The starting design was an antibody Fv directed at ribose 5-phosphate isomerase from Clostridium, possibly a single domain of it. All structures and binding outcomes described here were computed, not measured.

Target sequence: MFIKNDYEKIIEAICAIKGIREEELVKILEDKNCRYLMFFLMKKYNCLDVNRLNEDFYIKNKRIVTYGIKKAEEKLLINRDFRAMYFKTQKIIEQMK

Starting design: VH: EVQLQQSGAELVRAGSSVKMSCKASGYTFTDDPINWVKQRPGQGLEWIGYIYPEQGETKYNEKFKGKTTLTVDKSSSTAYMQLRSLTSEDSAVYFCARGGRRLQPYRFRYWGQGTTLTVSS VL: DIQMTQTTSSLSASLGDRVTISCRASQDISKLLNWYQQKPDGTVKLLIYYTYILQSGVPSRFSGSGSGTDYSLTISNLEQEDIATYFCQQYYSYPWTFGGGTKLEIK

This is the structural model for those sequences.
Amino acid sequence: MFIKNDYEKIIEAICAIKGIREEELVKILEDKNCRYLMFFLMKKYNCLDVNRLNEDFYIKNKRIVTYGIKKAEEKLLINRDFRAMYFKTQKIIEQMK
Amino acid sequence: EVQLQQSGAELVRAGSSVKMSCKASGYTFTDDPINWVKQRPGQGLEWIGYIYPEQGETKYNEKFKGKTTLTVDKSSSTAYMQLRSLTSEDSAVYFCARGGRRLQPYRFRYWGQGTTLTVSS
Amino acid sequence: DIQMTQTTSSLSASLGDRVTISCRASQDISKLLNWYQQKPDGTVKLLIYYTYILQSGVPSRFSGSGSGTDYSLTISNLEQEDIATYFCQQYYSYPWTFGGGTKLEIK
């Protein structure tokens, strides 16, 4: 394999929580909450790369990313299940150090 | 412009070895894995393996393990495939192909032009 | 090993036609399938990955669909440049394997 950076660790952690195989990483896009969380964590870890998101996930519009981050921030305030997913994902990312 | 330039056609004797090259340009060589694919007439395409250039990490199709060695030279942005103990079954066109960025080695985005190997007895 | 079968080895169609090329996997591959085009001069390019996602730079007349074991590549409004052999590839499990190819000709 290869040494993973934060962008890649975030994707792997979300896949791990949702039972998505590495080969199936595009399935992150099929779950709104996974998508929102992915964008938020990439911003938080300062590894948001719109060109790579387009290449990996076919996300062409920067506004999709900005909207998703805003939705994640809102859900962190009001949605218990989303907060639980966030903290579980973050714990996995930190364990990959 | 992304390019993978492969070395020229080879005519070699059975029992010998050959080493062919795949020179990359137009992108950062260490970002993406390099795959190798065999194409024989009537056999279609067979995946041989890949190499991640940064650390030289490889994965091989078990069928080709022991037959092939994948290496890279980062200073020249060149990937190499060595085939040993050649037989007529090794006569084929061999492609190198750039995989998806780091996470998607299975996604052969850009292909070289192919190297024709002919093994004679 | 997962076998990938393209039952139709060659196909003739007219310019402007809609053409569908089929690929069947020996087991469920969960949409982990790519399509490649090999031109008569031997050059190869990726058309579609993950069953339906169009690779950058590929014309929108190409599309893919399928699930489970059954997959297809569709070319709408067939053009002369589409003369090629088309291969599917699974990446569900190692070793990654290809279909035998479908050669497309213009009548």
């Amino acid at each position: 394999m290869f040494i993973k950076n934060d962008y890649e660790k975030i994707i792997e952690a979300i896949c791990a929580i949702k039972g998505i195989r590495e080969e199936e990483l595009v399935k992150i896009l099929e779950d709104k909450n996974c998508r929102y969380l992915m964008f938020f964590l990439m911003k938080k870890y300062n590894c948001l790369d719109v060109n790579r998101l387009n290449e990996d996930f076919y996300i062409k519009n920067k506004r999709i990313v900005t909207y998703g981050i805003k939705k994640a921030e809102e859900k962190l305030l009001i949605n218990r299940d989303f907060r639980a997913m966030y903290f579980k994902t973050q714990k996995i990312i930190e364990q990959m150090k | 412009e992304v390019q993978l330039q492969q070395s020229g056609a080879e005519l070699v004797r059975a029992g010998s070895s050959v080493k062919m090259s795949c020179k990359a340009s137009g992108y950062t060589f260490t970002d993406d894995p390099i795959n190798w694919v065999k194409q024989r007439p009537g056999q279609g395409l067979e995946w041989i393996g890949y190499i991640y250039p940064e650390q030289g990490e490889t994965k091989y199709n078990e069928k080709f393990k022991g037959k092939t060695t994948l290496t890279v030279d980062k200073s020249s942005s060149t990937a190499y495939m060595q085939l040993r103990s050649l037989t007529s079954e090794d006569s084929a066109v061999y492609f190198c192909a750039r995989g998806g960025r780091r996470l998607q080695p299975y996604r052969f985005r850009y292909w070289g032009q192919g190297t024709t190997l002919t093994v004679s007895s | 090993d997962i076998q990938m079968t393209q039952t139709t080895s060659s196909l003739s169609a007219s310019l402007g036609d809609r053409v569908t090329i089929s690929c069947r996997a020996s087991q469920d591959i969960s949409k982990l399938l790519n399509w490649y085009q090999q031109k008569p001069d031997g050059t190869v390019k990726l058309l579609i990955y993950y069953t339906y996602i169009l690779q950058s730079g590929v014309p929108s007349r190409f599309s893919g669909s399928g699930s489970g074991t059954d997959y297809s590549l569709t070319i709408s409004n067939l053009e002369q440049e589409d003369i090629a052999t088309y291969f599917c590839q699974q990446y569900y499990s190692y070793p990654w394997t290809f279909g035998g190819g479908t050669k497309l000709e213009i009548k």

Numbering is sequential along each chain. Binder residues are marked HC (heavy chain) or LC (light chain), and unmarked residues belong to the target.

CDR-H3 lay against the target's helices, with HC Leu103 touching Ile11 and Leu25, and HC Arg102 and HC Arg109 forming salt bridges to Glu8 and Glu55, respectively. CDR-H2 met the N-terminal loop. The light chain covered the Arg21–Glu24 loop, Val26, Lys27 and Tyr58. This design was the first reference, and each mutant was built on and compared with the best design so far.

## Mutant 1

Per the model, HC p.Arg101Glu with LC p.Tyr49Arg probably lowered affinity. HC Arg101, in CDR-H3, had contacted Arg52 despite their like charges. Glutamate traded that pairing for another, beside acidic Glu55 and Asp56. In the framework, LC Arg49 gained a hydrogen bond to the Glu55 backbone, where tyrosine had made little contact, but HC Gln104 lost its bond to the Asp56 backbone. Charge reversal may simply have relocated the repulsion.

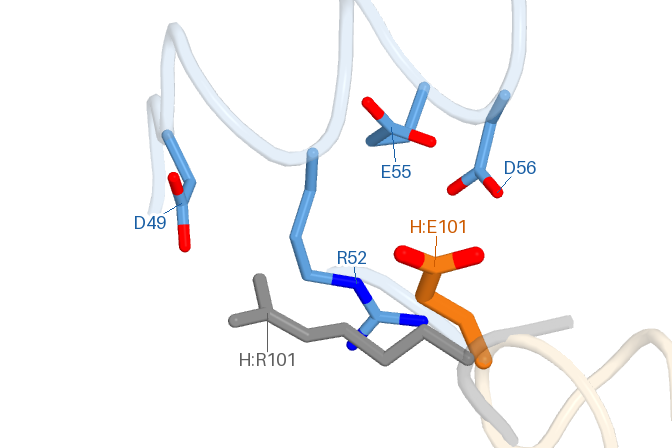
HC p.Arg101Glu near Arg52, Glu55 and Asp56, with the old side chain gray, the new one orange and target residues blue. Only one of the repeated predictions is pictured each time, with dashes for its possible hydrogen bonds; the description keeps to bonds found in a majority of the models.

## Mutant 2

The mutant carrying HC p.Arg101Phe and LC p.Leu54Trp had higher predicted affinity than the reference. HC Phe101 left Arg52 and settled against Tyr7, Glu8, Ile11, Leu25 and Asp56, a partly hydrophobic patch that plausibly suited an uncharged ring. In CDR-L2, LC Trp54 rested on Tyr58, which leucine had only grazed. Either change could have supplied the gain, and both were carried forward in the new reference.

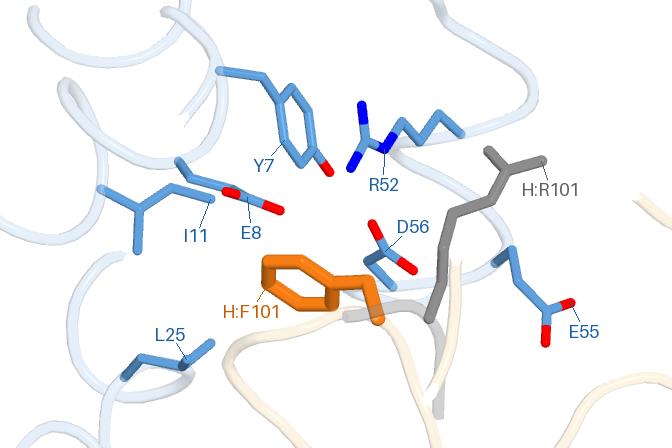
HC p.Arg101Phe with target Tyr7, Ile11, Leu25, Arg52 and Asp56.

## Mutant 3

Swapping in HC p.Gln55Val and HC p.Arg107His was predicted to leave a much weaker binder. The model could not place it reliably. In the reference, HC Gln55 of CDR-H2 hydrogen-bonded to the Met1 backbone, and HC Arg107 of CDR-H3 formed a salt bridge with Glu55. Valine cannot make that side-chain bond and histidine is short and mostly neutral, so either loss may have mattered.

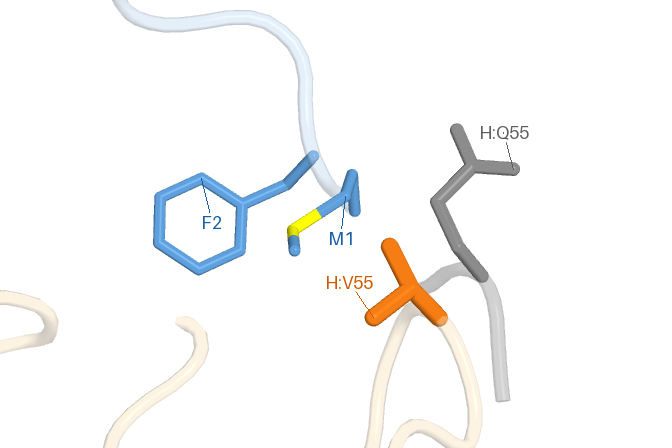
HC p.Gln55Val beside target Met1 and Phe2.

## Mutant 4

With HC p.Glu57Asp and HC p.Arg109Asn applied, modelled binding was reduced. In CDR-H2, the shorter HC Asp57 exchanged packing on Phe2 for contact with Met1 and a hydrogen bond to its backbone. HC Asn109 kept only a hydrogen bond to Glu55 in place of a salt bridge. HC Arg98 took up a salt bridge with Glu55, apparently without making up the difference.

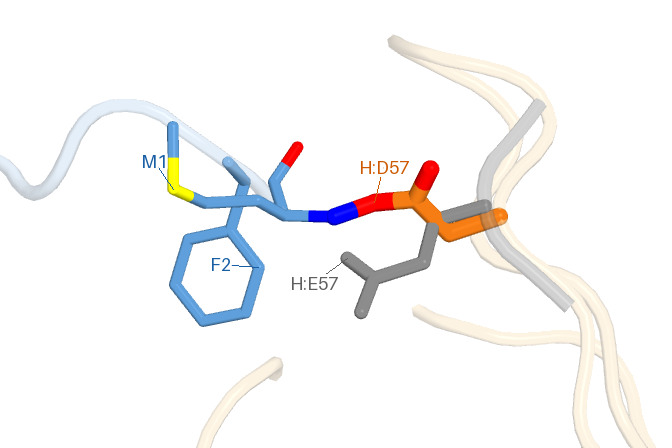
HC p.Glu57Asp beside target Met1 and Phe2.

## Mutant 5

According to the model, HC p.Arg102His with HC p.Tyr106Lys probably lowered affinity sharply. No dependable complex emerged. Within CDR-H3, HC Arg102 had lain on Phe2 and paired with Glu8, while HC Tyr106 had touched Glu23 and bonded to its backbone. Histidine would probably weaken the charge pairing, and lysine evidently did not rescue binding despite the acidic loop nearby.

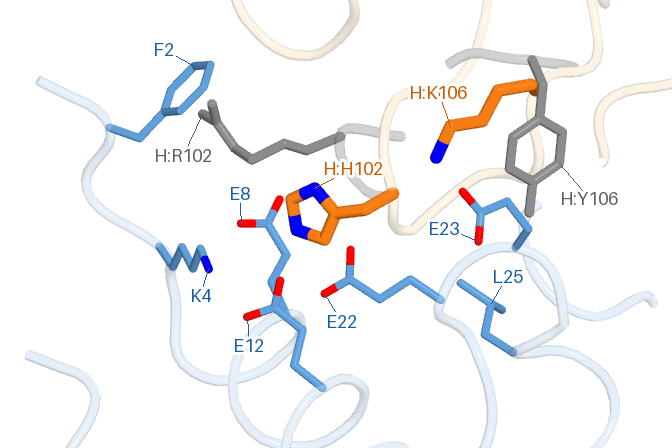
HC p.Arg102His and HC p.Tyr106Lys laid onto the reference pose, near Phe2, Glu8, Glu22 and Glu23.

## Mutant 6

Computed affinity was far lower for the mutant combining HC p.Leu103Arg and HC p.Arg109Asn. Its position on the target was uncertain. HC Leu103 had nestled among Glu8, Ile11, Glu12 and Leu25. Because HC p.Arg109Asn had been compatible with a defined complex in mutant 4, suspicion fell on placing a long, charged side chain against Ile11 and Leu25, even with glutamates alongside.

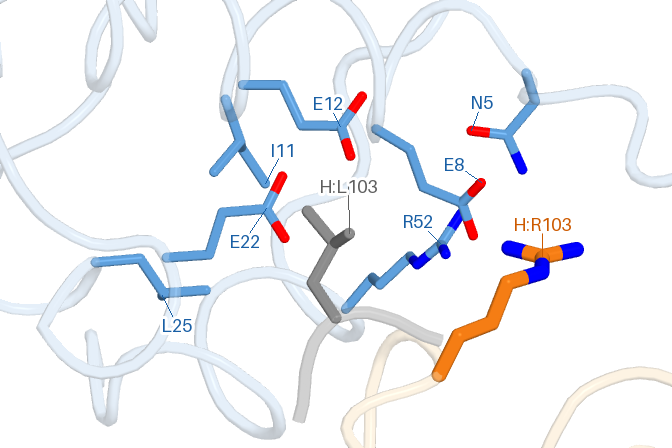
HC p.Leu103Arg laid onto the reference pose, among Glu8, Ile11, Glu12 and Leu25.

## Mutant 7

Introducing HC p.Arg102Leu and LC p.Tyr92Arg gave what was expected to be a far weaker binder. No binding mode was predicted with confidence. Leucine could not reproduce the salt bridge from HC Arg102 to Glu8. In CDR-L3, LC Tyr92 had lain against Arg21, so arginine there risked repulsion.

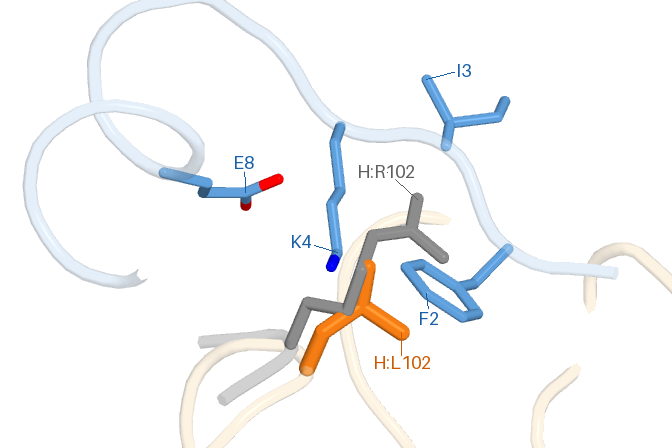
HC p.Arg102Leu near target Phe2, Ile3 and Glu8.

## Mutant 8

With HC p.Phe101Tyr and HC p.Arg107Gln in place, predicted binding fell steeply. The model found no convincing arrangement. Tyrosine added a hydroxyl to the ring that had packed against Tyr7, Ile11 and Leu25, where a polar group might be poorly accommodated. Glutamine removed the charge that had paired with Glu55, an equally possible cause.

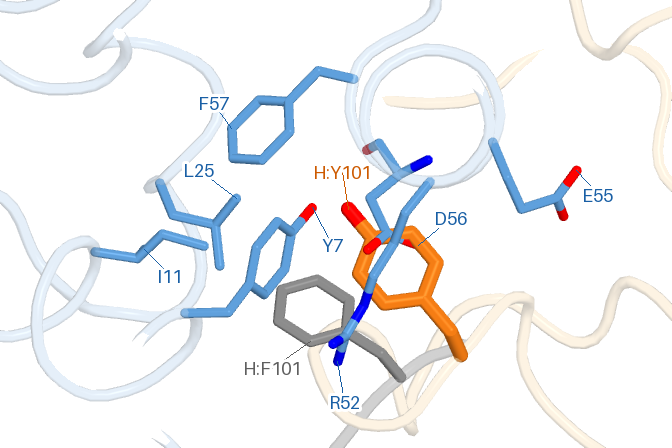
HC p.Phe101Tyr laid onto the reference pose, among Tyr7, Ile11, Leu25 and Asp56.

## Mutant 9

Per the model, LC p.Leu32Ala with LC p.Tyr50Lys probably cut affinity severely. The complex could not be modelled reliably. LC Leu32 in CDR-L1 had rested on Glu23 and Glu24, and LC Tyr50 in CDR-L2 on Val26. Alanine offered less packing surface, while lysine may have been a poor partner for valine and neighboring Lys27.

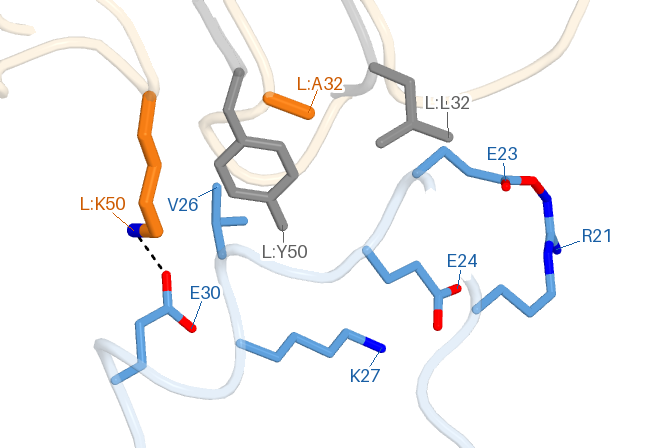
LC p.Tyr50Lys and LC p.Leu32Ala near Glu23, Glu24, Val26 and Lys27.

## Mutant 10

Relative to the reference, the LC p.Tyr49Arg and LC p.Tyr50Asn mutant had much lower predicted affinity. LC Arg49 bonded to the backbone of Glu55, whereas tyrosine had bonded to that of Asp56. The small, polar LC Asn50 scarcely reached Val26, and HC Phe101 shifted from Ile11 toward Arg52. Removing both rings seemed to have loosened the hydrophobic packing of both chains.

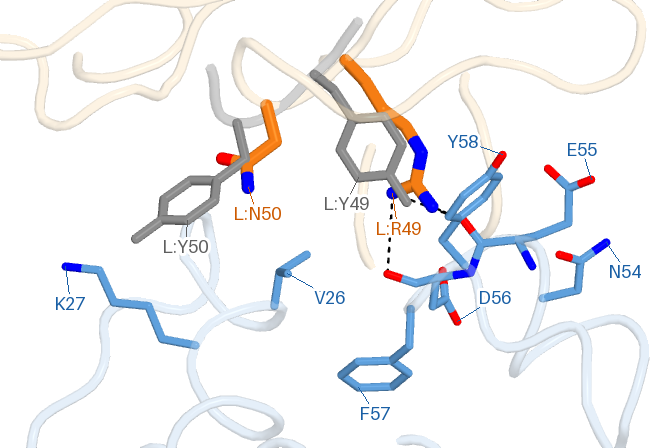
LC p.Tyr49Arg and LC p.Tyr50Asn near Val26, Glu55, Asp56 and Tyr58.

## Mutant 11

Swapping in HC p.Gln55Glu and LC p.Tyr91Ser left a far weaker binder in the prediction. HC Glu55 stayed on Phe2 but lost the bond to the Met1 backbone, perhaps because glutamate lacks an amide donor. In CDR-L3, LC Ser91 largely gave up the tyrosine's packing on Glu23. LC Ile53 also came off Val26, although LC Tyr50 gained contact with Glu30.

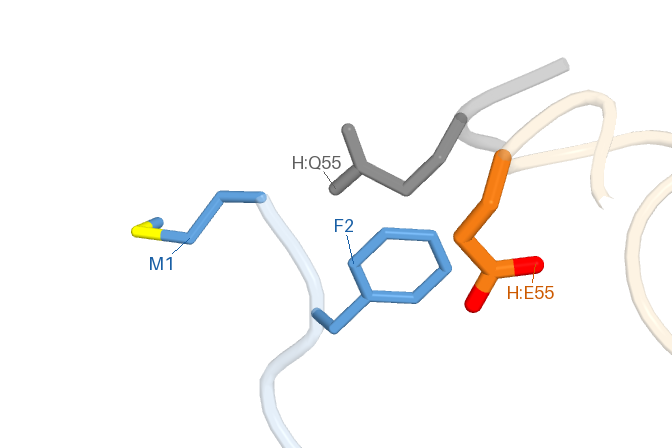
HC p.Gln55Glu beside target Met1 and Phe2.

## Mutant 12

With LC p.Tyr91Pro and LC p.Tyr92Phe applied, computed binding was greatly reduced. LC Phe92 preserved both the packing on Arg21 and the hydrogen bond made by its own backbone. LC Pro91, like serine before it, hardly met Glu23. Loss of the ring at LC position 91, possibly compounded by proline's rigidity, was the likelier cause.

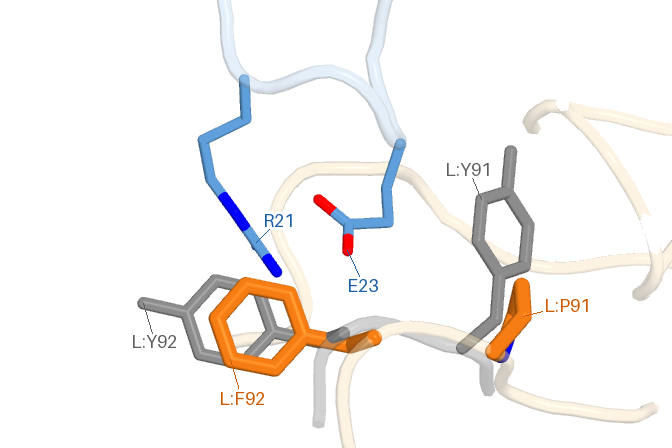
LC p.Tyr92Phe and LC p.Tyr91Pro beside Arg21 and Glu23.

## Mutant 13

The model indicated that HC p.Glu57Asp with HC p.Arg107Tyr probably lowered affinity a great deal. It offered no trustworthy placement. HC Glu57 had touched Phe2, but aspartate there had still allowed a defined complex in mutant 4. This pointed tentatively to HC position 107, where tyrosine could not replace arginine's salt bridge to Glu55.

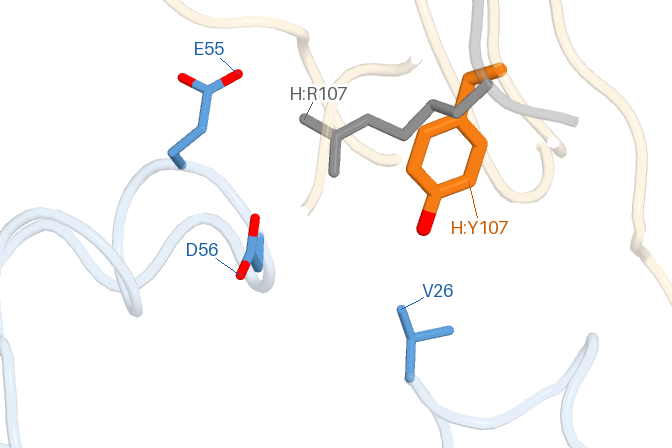
HC p.Arg107Tyr laid onto the reference pose, near Val26, Glu55 and Asp56.

## Mutant 14

Modelled affinity of the HC p.Phe101Gln and HC p.Tyr106Arg mutant was far below that of the reference. Its binding mode was unresolved. Glutamine put a polar amide where the ring had covered Ile11 and Leu25, presumably a poor match. Arginine replaced the tyrosine lying on Glu23 and, as with lysine, the added positive charge brought no evident rescue.

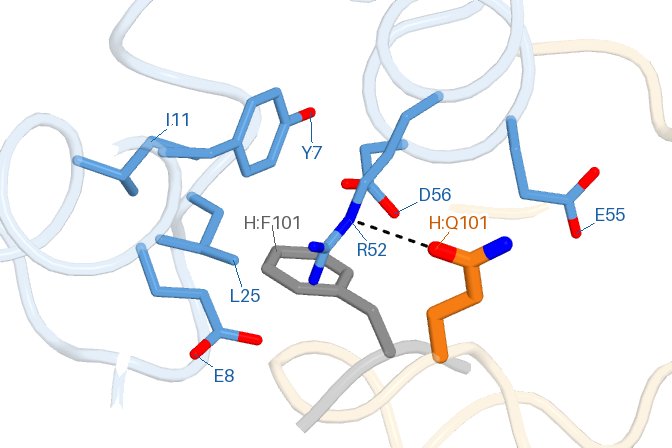
HC p.Phe101Gln among target Tyr7, Ile11, Leu25 and Asp56.

## Mutant 15

Introducing HC p.Tyr106Asn and LC p.Tyr92Phe produced a stronger predicted binder. HC Asn106 gave up the tyrosine's hold on Glu23 and made no persistent target contact, but HC Gln104 gained hydrogen bonds to the backbones of Glu22 and Glu23. The smaller residue may have let CDR-H3 settle against this loop. LC Phe92 retained its contacts with Arg21. Their separate contributions were unknown, and both changes entered the new reference.

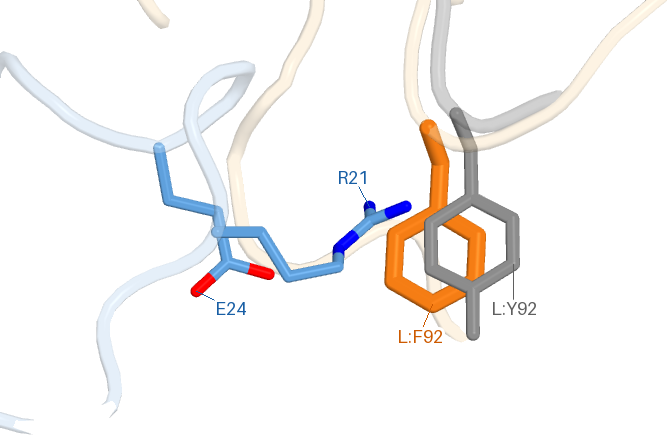
LC p.Tyr92Phe beside target Arg21 and Glu24.

## Mutant 16

With HC p.Glu57Leu and HC p.Arg102His in place, expected binding was reduced. HC Leu57 still touched Met1 but could not bond to its backbone. HC His102 stayed on Phe2, lost arginine's bond to the Ile3 backbone, and reached Glu8 through a hydrogen bond rather than a salt bridge. These polar losses apparently outweighed new contacts from HC Leu103 to Phe2 and LC Tyr52 to Glu30.

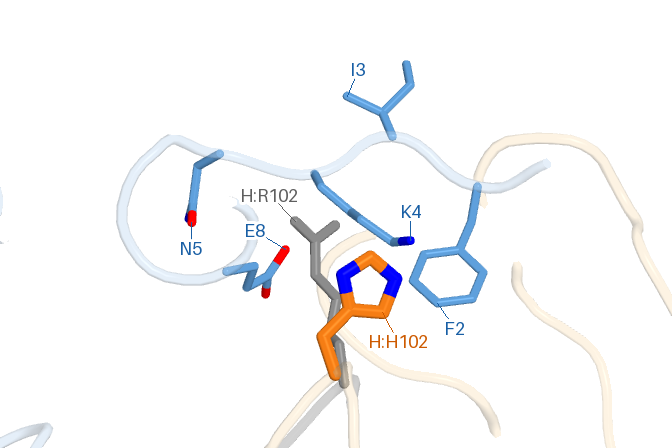
HC p.Arg102His near target Phe2, Ile3 and Glu8.

## Mutant 17

Per the model, LC p.Tyr49Thr with LC p.Tyr50Phe probably lowered affinity substantially. LC Thr49 touched Tyr58 but no longer bonded to its backbone. LC Phe50 packed against Val26, Lys27 and Glu30, yet lacked the hydroxyl that had bonded to Glu30. Broader packing seemingly could not replace the tyrosines' hydrogen bonds.

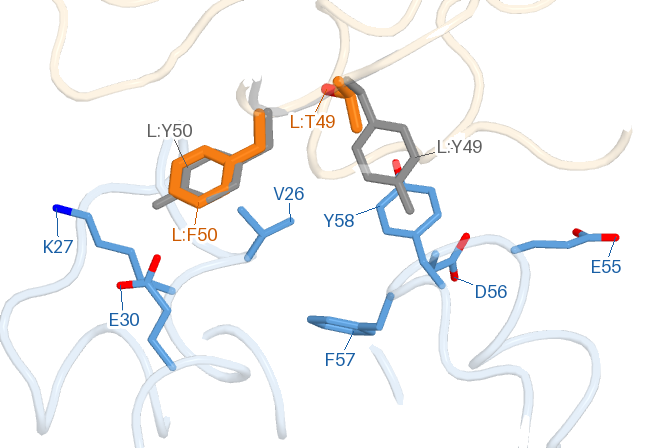
LC p.Tyr50Phe and LC p.Tyr49Thr near Val26, Lys27, Glu30 and Tyr58.

## Mutant 18

The mutant with HC p.Phe101Met and HC p.Leu103Asn had far lower predicted affinity. No credible complex was obtained. Both original side chains had covered Ile11 and Leu25. Flexible methionine and small, polar asparagine probably served that hydrophobic patch less well, though their effects could not be separated.

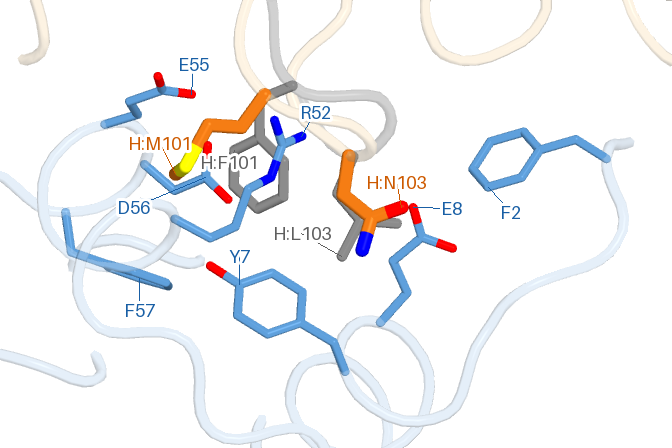
HC p.Leu103Asn and HC p.Phe101Met laid onto the reference pose, near Phe2, Tyr7, Glu8 and Asp56.

## Final design and target preferences

Mutant 15 was the best design overall, carrying HC p.Arg101Phe, HC p.Tyr106Asn, LC p.Leu54Trp and LC p.Tyr92Phe. Its interface was modelled with confidence, and its predicted binding was far better than that of the starting design.

Final design: VH: EVQLQQSGAELVRAGSSVKMSCKASGYTFTDDPINWVKQRPGQGLEWIGYIYPEQGETKYNEKFKGKTTLTVDKSSSTAYMQLRSLTSEDSAVYFCARGGFRLQPNRFRYWGQGTTLTVSS VL: DIQMTQTTSSLSASLGDRVTISCRASQDISKLLNWYQQKPDGTVKLLIYYTYIWQSGVPSRFSGSGSGTDYSLTISNLEQEDIATYFCQQYFSYPWTFGGGTKLEIK

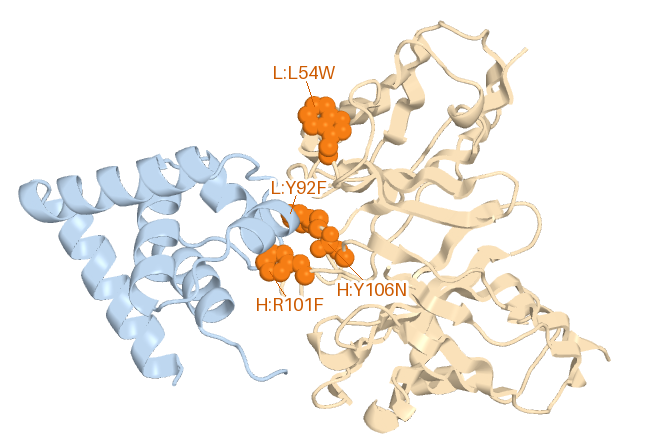
The whole final complex, with the target pale blue, the binder pale orange and side chains that differ from the start shown as orange spheres.

Because changes came in pairs, preferences at single positions remained inferences. The predictions favored hydrophobic side chains, HC Phe101 and HC Leu103, on the helical patch around Ile11 and Leu25. Around it, they favored arginine at HC 102 for Glu8, arginines at HC 107 and 109 on the Glu55–Asp56 side, and hydrogen-bonding residues at HC 55 and 57 facing the N-terminus. A small, neutral residue at HC 106 accompanied bonding of HC Gln104 to the Glu22–Glu23 backbone.

On the light chain, the predictions favored tyrosines at LC 49 and 50 for hydrogen bonds to the Tyr58 backbone and Glu30. They also favored bulky packing residues: LC Trp54 on Tyr58, LC Leu32 and LC Tyr91 on Glu23, and LC Phe92 on Arg21. The changes to avoid, by these predictions, were charged or polar groups on the hydrophobic patch, like charges side by side, loss of the CDR-H3 arginines facing acidic residues, and smaller side chains at LC 49, 50 and 91.